# Nanobody variants against superoxide dismutase

The target is superoxide dismutase: MTGANADLEKLEKARQEGTEVDMKALLKELSFNVGGQVLHTLFWPNMAPAGSGGGGKPGGALADRIDREWGSFDRFKAEFTKAAASTEGSGWAALSHCSLTDRLMIMQIEKHNNNVYPMFGILMVLDVWEHAYYVDYKNNRGQFIDAFWNVVNWDTVNKRLENL

The starting nanobody is: QVQLVESGGGLVQPGGSLRLSCAASGFTFSDYSMTWVRQAPGKGPEWIAVIDSEGNTYRTDSTKGRFTISRDNAKNTLYLQMTSLKPEDTALYYCAKFSFLKLAFEYRGPGTQVTVSS

Backbone model:
């Protein structure tokens, strides 16, 4: 987490020394770096190898909540896939939870920090930055997204819901 | 053919340090996210840390910041610097390459054994 820590250190040094910084630019940079760190930290654990816990459908409380919100897993999958595929430029698709309404919602994040719902718990993320898929899928974001469904670690996603 | 060869393991006392290395060949090392995974006796594999193609690192809380992943793209080598080792860190350590085709980390070598014992 070097970028976010560097931004925090710049803020602390200015605070301690009483020096001026470009606060607008630094806070924008911090927001981007924190977002990138947090989203990637969520991303790697919500995947597992196919045949070793990855793929399939959710069970338990998560499955019940998805059915309640979207009517079926297939409907949720279709909407999540559309959100991921239609992300403008680089960004993320996320499954999230609103603590105020106790509802699940899809979040379409641009870059690392745009279109993020405040105080929502993020349960599952899919990285659709072009560098995430270009080596093997070139410009075919759709095939990359289709492959994701075979590696989702639903146990991790369900645990995230349960720990809210 | 993708090949990953781990080294640097051994027997060490609690509180000690080790640096693991993973020599990579058969693919463009700098293009891929890499990870260290450990497997303790009787347990499943556990991801320790990930380093992406841009050098950003992500880690689990289980090591409490005691382990640092790094890479040297000029030498096609992945590293794990381990400090303040505990008996619970005893495991077979593998490096793995992320496969964008399978969206999964793949193991390709025999791993290197780390044993922490007094």
């Amino acid at each position: 987490m070097t970028g976010a820590n560097a931004d925090l250190e710049k803020l602390e040094k200015a605070r301690q020394e009483g020096t001026e910084v470009d606060m607008k630019a630094l806070l924008k940079e911090l927001s981007f770096n924190v977002g990138g760190q947090v989203l990637h930290t969520l991303f790697w654990p919500n995947m597992a190898p196919a045949g070793s816990g990855g793929g399939g459908k959710p069970g338990g409380a998560l499955a019940d909540r998805i059915d309640r919100e979207w009517g079926s897993f297939d409907r949720f999958k279709a909407e999540f896939t559309k959100a991921a595929a239609s992300t403008e430029g680089s960004g993320w698709a996320a499954l999230s939870h609103c603590s105020l309404t106790d509802r699940l919602m899809i979040m379409q994040i641009e870059k690392h920090n745009n279109n993020v719902y405040p105080m929502f718990g993020i349960l599952m993320v899919l990285d659709v930055w072009e560098h995430a898929y270009y080596v093997d899928y070139k410009n075919n974001r759709g095939q990359f997204i289709d492959a994701f469904w075979n590696v989702v670690n639903w146990d991790t996603v369900n645990k995230r819901l349960e720990n809210l | 053919q993708v090949q990953l060869v781990e080294s640097g393991g051994g027997l060490v006392q609690p509180g000690g340090s080790l640096r693991l290395s993973c020599a990579a060949s058969g693919f463009t090392f700098s293009d891929y996210s890499m990870t260290w995974v450990r497997q303790a006796p009787g347990k499943g594999p556990e991801w320790i840390a990930v380093i992406d193609s841009e050098g950003n690192t992500y880690r689990t809380d289980s090591t409490k910041g005691r382990f640092t992943i790094s890479r040297d793209n000029a030498k096609n080598t992945l590293y794990l610097q381990m400090t303040s080792l505990k008996p619970e860190d005893t495991a077979l350590y593998y490096c793995a390459k992320f496969s964008f085709l399978k969206l999964a980390f793949e193991y390709r070598g025999p791993g290197t054994q780390v044993t922490v014992s007094s």

All structures and shifts in binding here come from computation, not experiment. Numbering runs sequentially along each chain, without an antibody scheme.

In the starting design, binder residues Ser33, Trp47, Val50, Tyr58, Phe98 and Phe105 gather around the target's helical Trp44. In CDR2, Tyr58 also meets target Gln37 and His40, and Thr57 makes a backbone hydrogen bond to Gln37. In CDR3, Phe100 and Leu101 lie against target Asp136, Leu103 against target Phe144, Ala147, Phe148 and Val151, and Ala104 against Pro49 in a target loop.

This design is the first lead. Each variant is built on the current lead, and its changes carry forward only if it ranks higher.

## 1. Y58E, F100Y

Introduced into the binder, Y58E and F100Y lower the predicted affinity. No reliable pose emerges to explain this, though glutamate plausibly cannot replace an aromatic ring against target His40 and Trp44.

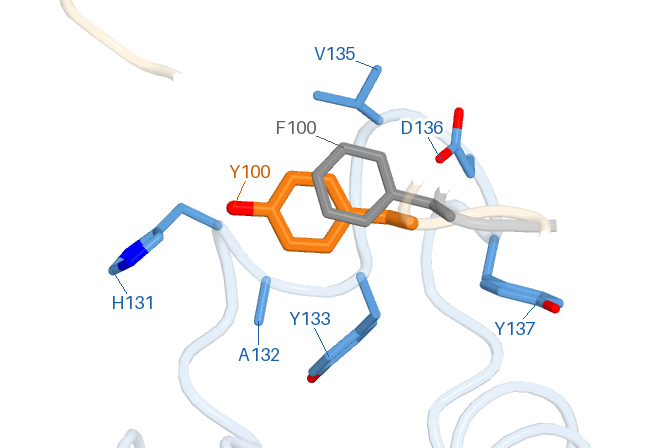
F100Y is shown with the old side chain gray, the new one orange, and target residues including Ala132, Tyr133 and Asp136 blue. Only one of the repeated predictions is pictured each time, with dashes for its possible hydrogen bonds; some don't hold up in repeat predictions, and the text doesn't count them.

## 2. L101N, A104R

Relative to the current lead, L101N and A104R greatly strengthen the modelled association. Asn101 keeps leucine's contacts. Arg104 trades alanine's contact with target Pro49 for packing against Ala50 and Val151 and hydrogen bonds to the Gly53 and Asn150 backbones. Arginine's reach and donor groups suit backbone carbonyls, making it the likelier contributor. Both changes carry forward.

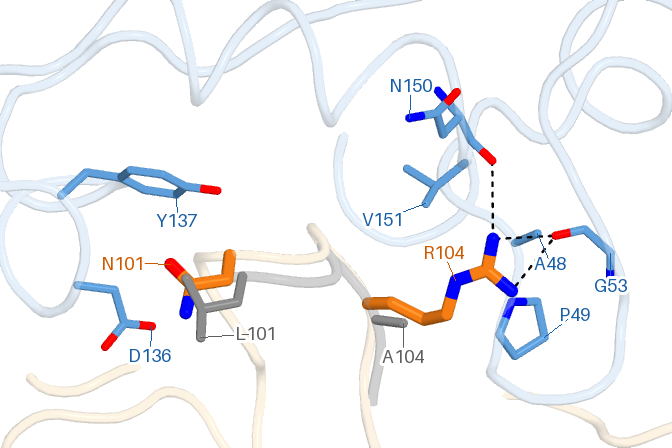
A104R and L101N appear with target Gly53, Asp136, Tyr137 and Asn150.

## 3. S33R, V50L, Y58H, F100L

The S33R, V50L, Y58H, F100L variant seems, by prediction, to bind far less strongly than the current lead. It cannot be placed reliably. Three changes border target Trp44, so disturbed packing there is possible.

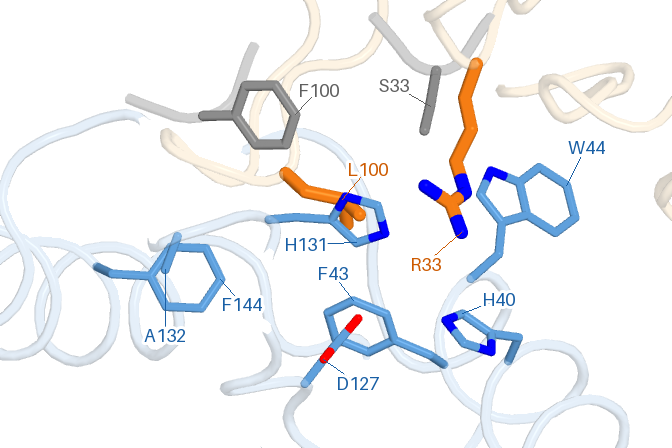
F100L and S33R appear with target His40, Trp44 and Ala132.

## 4. Y58T, F98Y, N101K, F105L

For Y58T, F98Y, N101K and F105L, the computed binding verdict is strongly unfavorable. The aromatic residues replaced all touched target Trp44, but without a dependable pose the cause stays open.

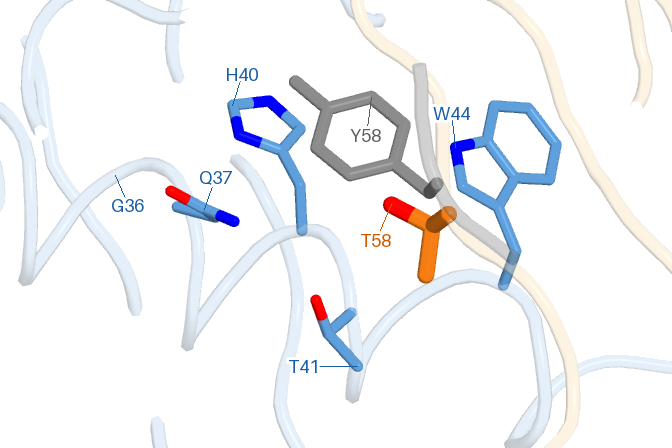
Y58T appears with target Gln37, His40, Thr41 and Trp44.

## 5. F100M, R104A

Against the current lead, F100M with R104A likely loses on predicted binding. Ala104 holds none of arginine's contacts. The pose shifts, Met100 moves toward target Phe43 and Trp44, and binder Asn101 loses its backbone bond to target Tyr137.

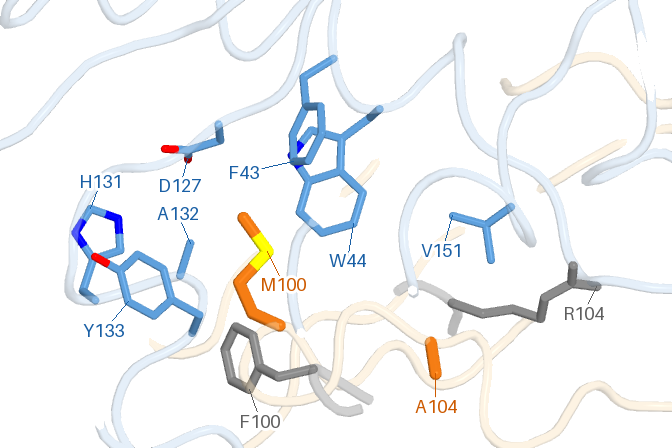
F100M and R104A appear with target Phe43, Trp44, Ala132 and Val151.

## 6. D31N, Y58F

My read on D31N with Y58F is a probable loss in predicted affinity. Binder residue 31 makes no lasting contact in either form, and Phe58 keeps tyrosine's partners. The contacts do not explain this result.

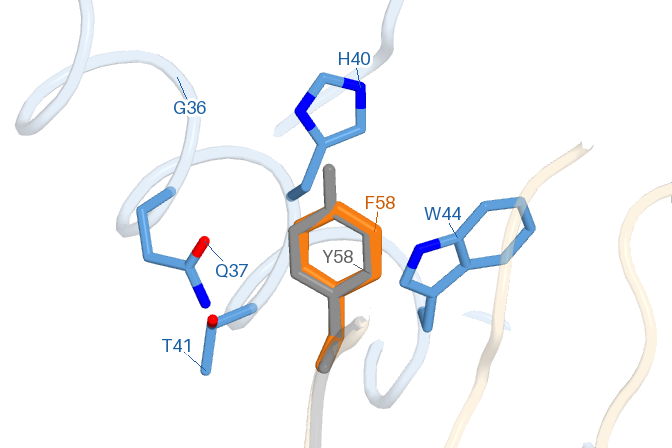
Y58F appears with target Gln37, His40, Thr41 and Trp44.

## 7. S33P, N56Y, N101P, R104A

Introduced together, S33P, N56Y, N101P and R104A compromise the expected affinity. Both prolines preserve existing contacts. Tyr56 reaches target Gly36, Gln37 and His40, but binder Tyr58 lets go of the latter two. This exchange apparently cannot offset losing arginine's hydrogen bonds.

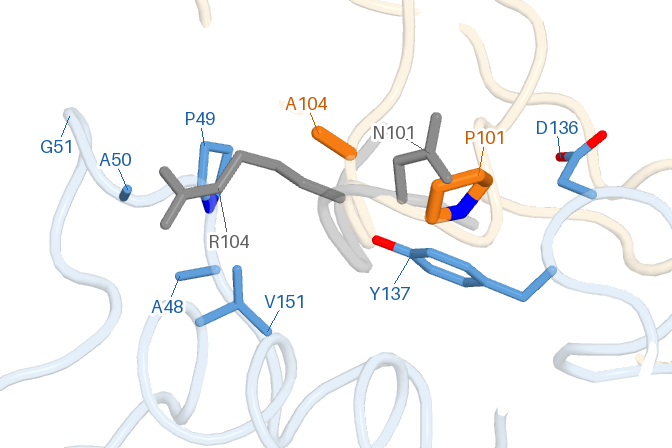
R104A and N101P appear with target Ala50, Asp136, Tyr137 and Val151.

## 8. S33A, Y58F, F98Y, F100I

Relative to the current lead, S33A, Y58F, F98Y and F100I sharply weaken the predicted association. These modest substitutions affect residues facing both target Trp44 and Asp136. No trustworthy pose shows which matters.

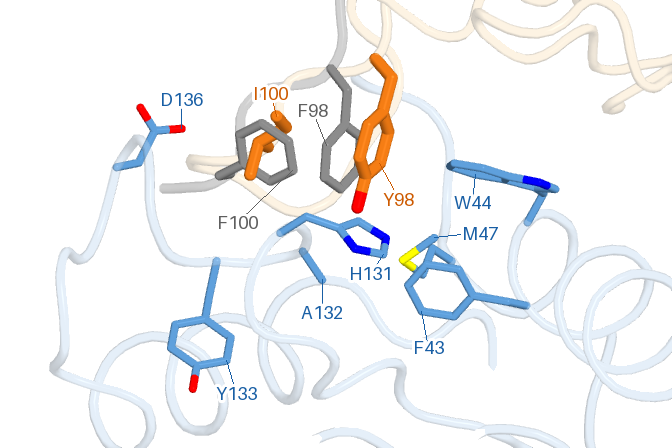
F100I and F98Y appear with target Trp44, Met47, Ala132 and Asp136.

## 9. S33R, T57L

The S33R, T57L variant appears in the model to bind much less strongly than the current lead. Its placement is uncertain. Arginine may be too bulky where serine met target Trp44, which would also fit variant 3.

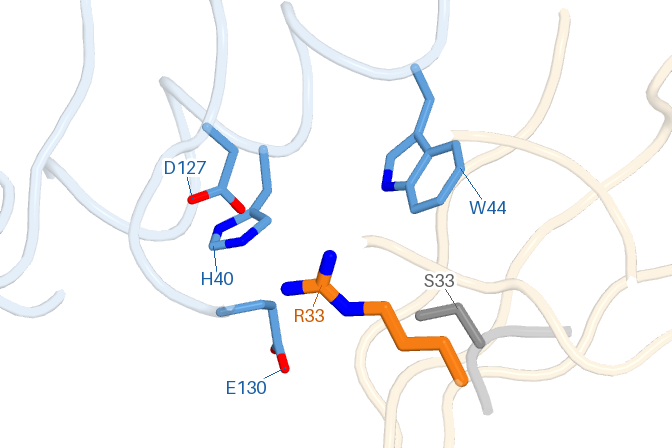
S33R appears with target His40, Trp44, Asp127 and Glu130.

## 10. F98G, L103I, R104P, F105H

Looking at F98G, L103I, R104P and F105H, the predicted binding verdict is very unfavorable. No convincing pose results. Removing both phenyl rings from target Trp44, along with arginine's hydrogen bond donors, plausibly undermines CDR3.

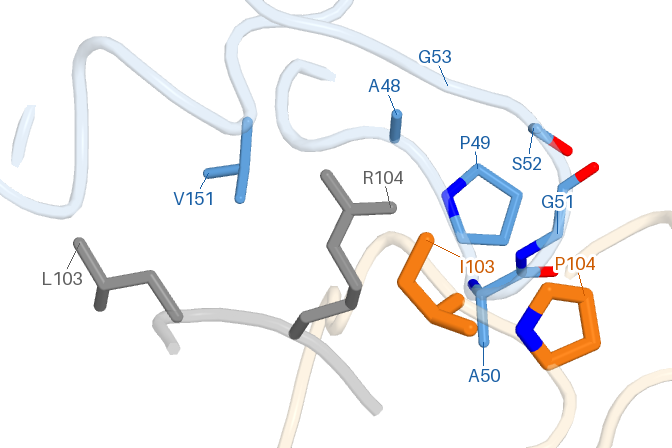
R104P and L103I are laid onto the earlier design's pose, beside target Pro49, Ala50, Gly53 and Val151.

## 11. N101P, L103F, R104P, F105Y

Against the current lead, N101P, L103F, R104P and F105Y likely lose heavily on computed binding. The new residues at 101, 103 and 104 only graze the target, and Tyr105 leaves target Trp44 for Pro49. Binder Phe100 moves to target Met47 and Phe144, suggesting that CDR3 has slipped out of register.

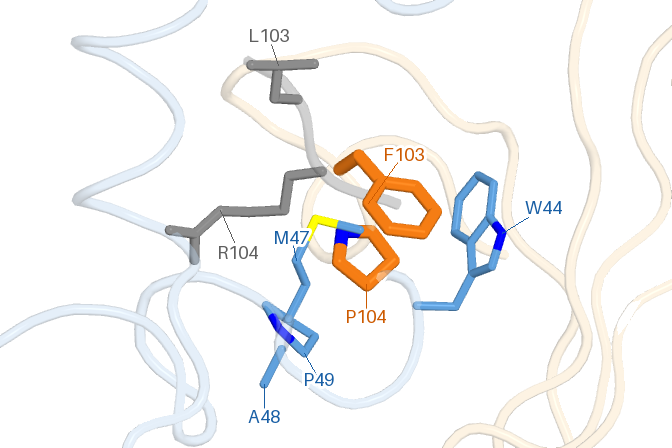
L103F and R104P appear with target Trp44, Met47 and Pro49, the old binder laid onto the new pose.

## 12. F98V, R104M

I read F98V with R104M as a probable drop in modelled affinity. The smaller Val98 keeps target Trp44 but loses Met47. Met104 finds nonpolar contacts, including those two residues, yet its side chain cannot donate arginine's hydrogen bonds. The pose shifts, and binder Thr57 loses its bond to target Gln37.

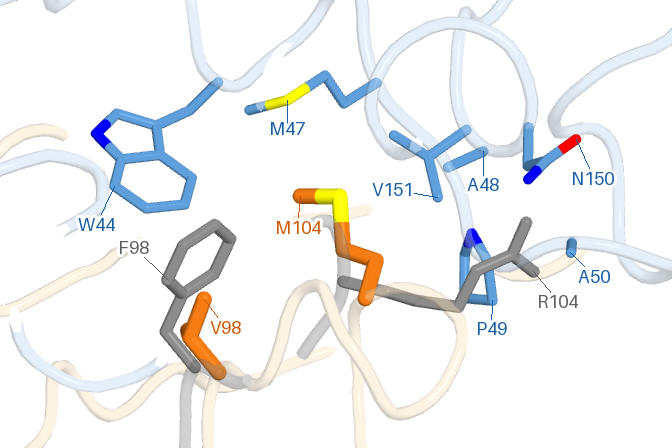
R104M and F98V appear with target Trp44, Met47, Asn150 and Val151.

## 13. N101G, R104A

Placed in the binder, N101G and R104A give a much lower predicted affinity. Gly101 stops packing against target Asp136 but makes backbone bonds to both Asp136 and Tyr137. Ala104 has no persistent partner, so the missing arginine is the likelier cause.

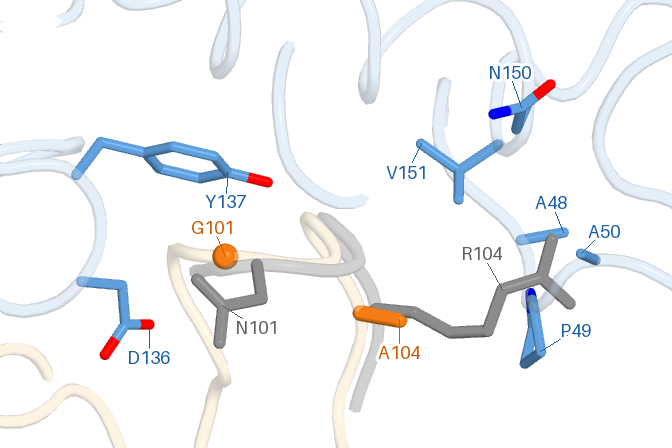
R104A and N101G appear with target Ala50, Asp136, Tyr137 and Asn150.

## 14. S33P, F100M

Relative to the current lead, S33P and F100M strengthen the computed association. Pro33 stays against target Trp44, where its compact nonpolar ring may suit the indole. Met100 gives up target Ala132 and Val135 but holds Asp136, while binder Arg104 adds a bond to the target's Ala48 backbone. Each change appeared earlier in a losing variant that lacked Arg104. Both now carry forward.

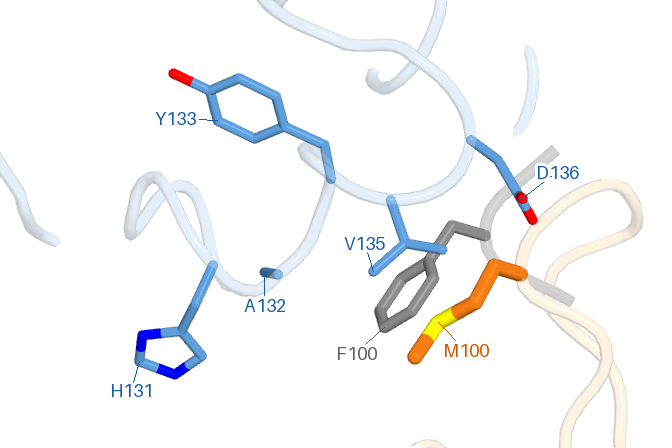
F100M appears with target Ala132, Val135 and Asp136.

## 15. S99N, M100Y, N101G, Y107F

The S99N, M100Y, N101G, Y107F variant seems, as modelled, to bind more strongly than the current lead. Tyr100 gains target Val135 while losing the backbone bond to Asp136. Gly101 keeps its bonds to target Asp136 and Tyr137, which need no side chain. Phe107 settles against target Pro49, which tyrosine only brushed, and Asn99 stays peripheral. The added ring packing may explain the gain, and all four changes carry forward.

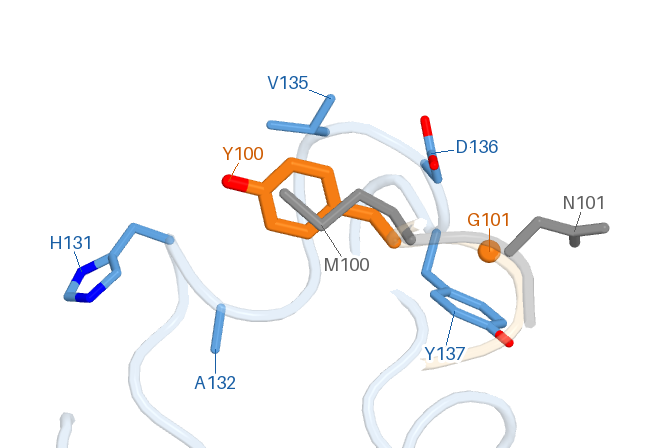
M100Y and N101G appear with target Val135, Asp136 and Tyr137.

## 16. Y58R, F98I

For Y58R and F98I, the predicted binding verdict is strongly unfavorable. The pose is unresolved, but both changes remove rings from target Trp44, consistent with a preference for aromatic partners there.

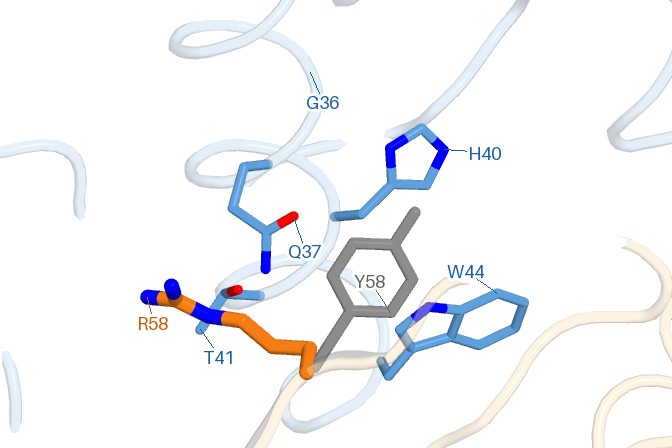
Y58R is laid onto the earlier design's pose, beside target Gln37, His40 and Trp44.

## 17. T57S, R59N, G101W, L103Y

Against the current lead, T57S, R59N, G101W and L103Y likely lose by a wide margin on predicted binding. Ser57 drops the bond to target Gln37, and Asn59 loses a faint contact with target Thr41. Trp101 lies against target Asp136 and Tyr137, and Tyr103 extends to target Phe43, Met47 and Leu126. Meanwhile, binder Arg104 loses its bonds to target Ala48 and Pro49, so the added bulk may displace it.

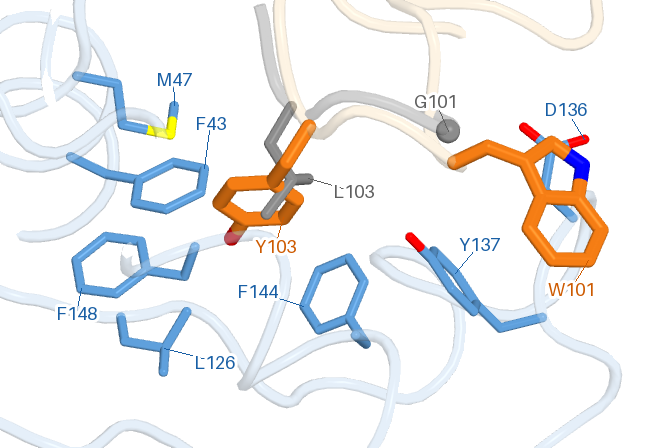
L103Y and G101W appear with target Phe43, Leu126, Tyr137 and Phe144.

## 18. Y100F, L103F, R104A, F107Y

My read on Y100F, L103F, R104A and F107Y is probably a large loss in computed affinity. Phe100 adds target Ala132, Phe103 touches more of the hydrophobic patch, and Tyr107 moves from target Pro49 to Ala50. However, Ala104 loses all of arginine's contacts, and binder Phe105 loses its backbone bond with target Ala50. Extra packing apparently does not compensate.

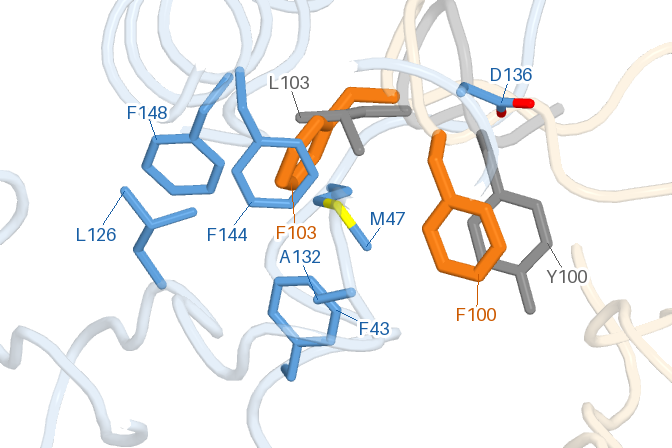
L103F and Y100F appear with target Met47, Asp136, Phe144 and Phe148.

## The final design and what the target favors

Variant 15 is the best overall: QVQLVESGGGLVQPGGSLRLSCAASGFTFSDYPMTWVRQAPGKGPEWIAVIDSEGNTYRTDSTKGRFTISRDNAKNTLYLQMTSLKPEDTALYYCAKFNYGKLRFEFRGPGTQVTVSS

It differs from the start by S33P, S99N, F100Y, L101G, A104R and Y107F. It is predicted to bind far better, with moderate confidence in the modelled interface.

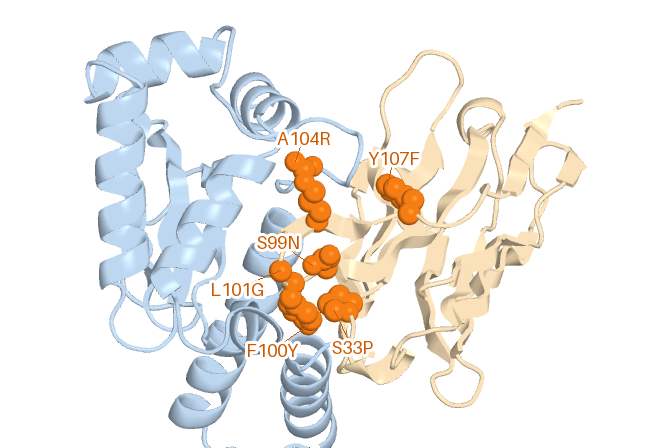
The final complex shows the target pale blue, the binder pale orange, and side chains that differ from the start as orange spheres.

Every variant combines changes, so preferences at single positions are inferences. The predictions most clearly favor arginine at binder position 104, where it bonds to the backbones of target Ala48, Pro49, Gly53 and Asn150. Every variant that replaces it ranks lower.

Around target Trp44, they favor the binder's aromatic Tyr58, Phe98 and Phe105, with a compact residue such as proline at 33. Binder Leu103 suits the patch at target Phe144 and Phe148, and binder Phe107 suits target Pro49. Near target Asp136 there is more freedom: improved designs carry phenylalanine, methionine or tyrosine at 100 and asparagine or glycine at 101, always with a backbone bond to target Tyr137.

The predictions argue against arginine at 33, substitutions at 58, 98 or 105, and aromatic bulk at 103. They also disfavor extra packing that comes at the cost of hydrogen bonds to the target's loop.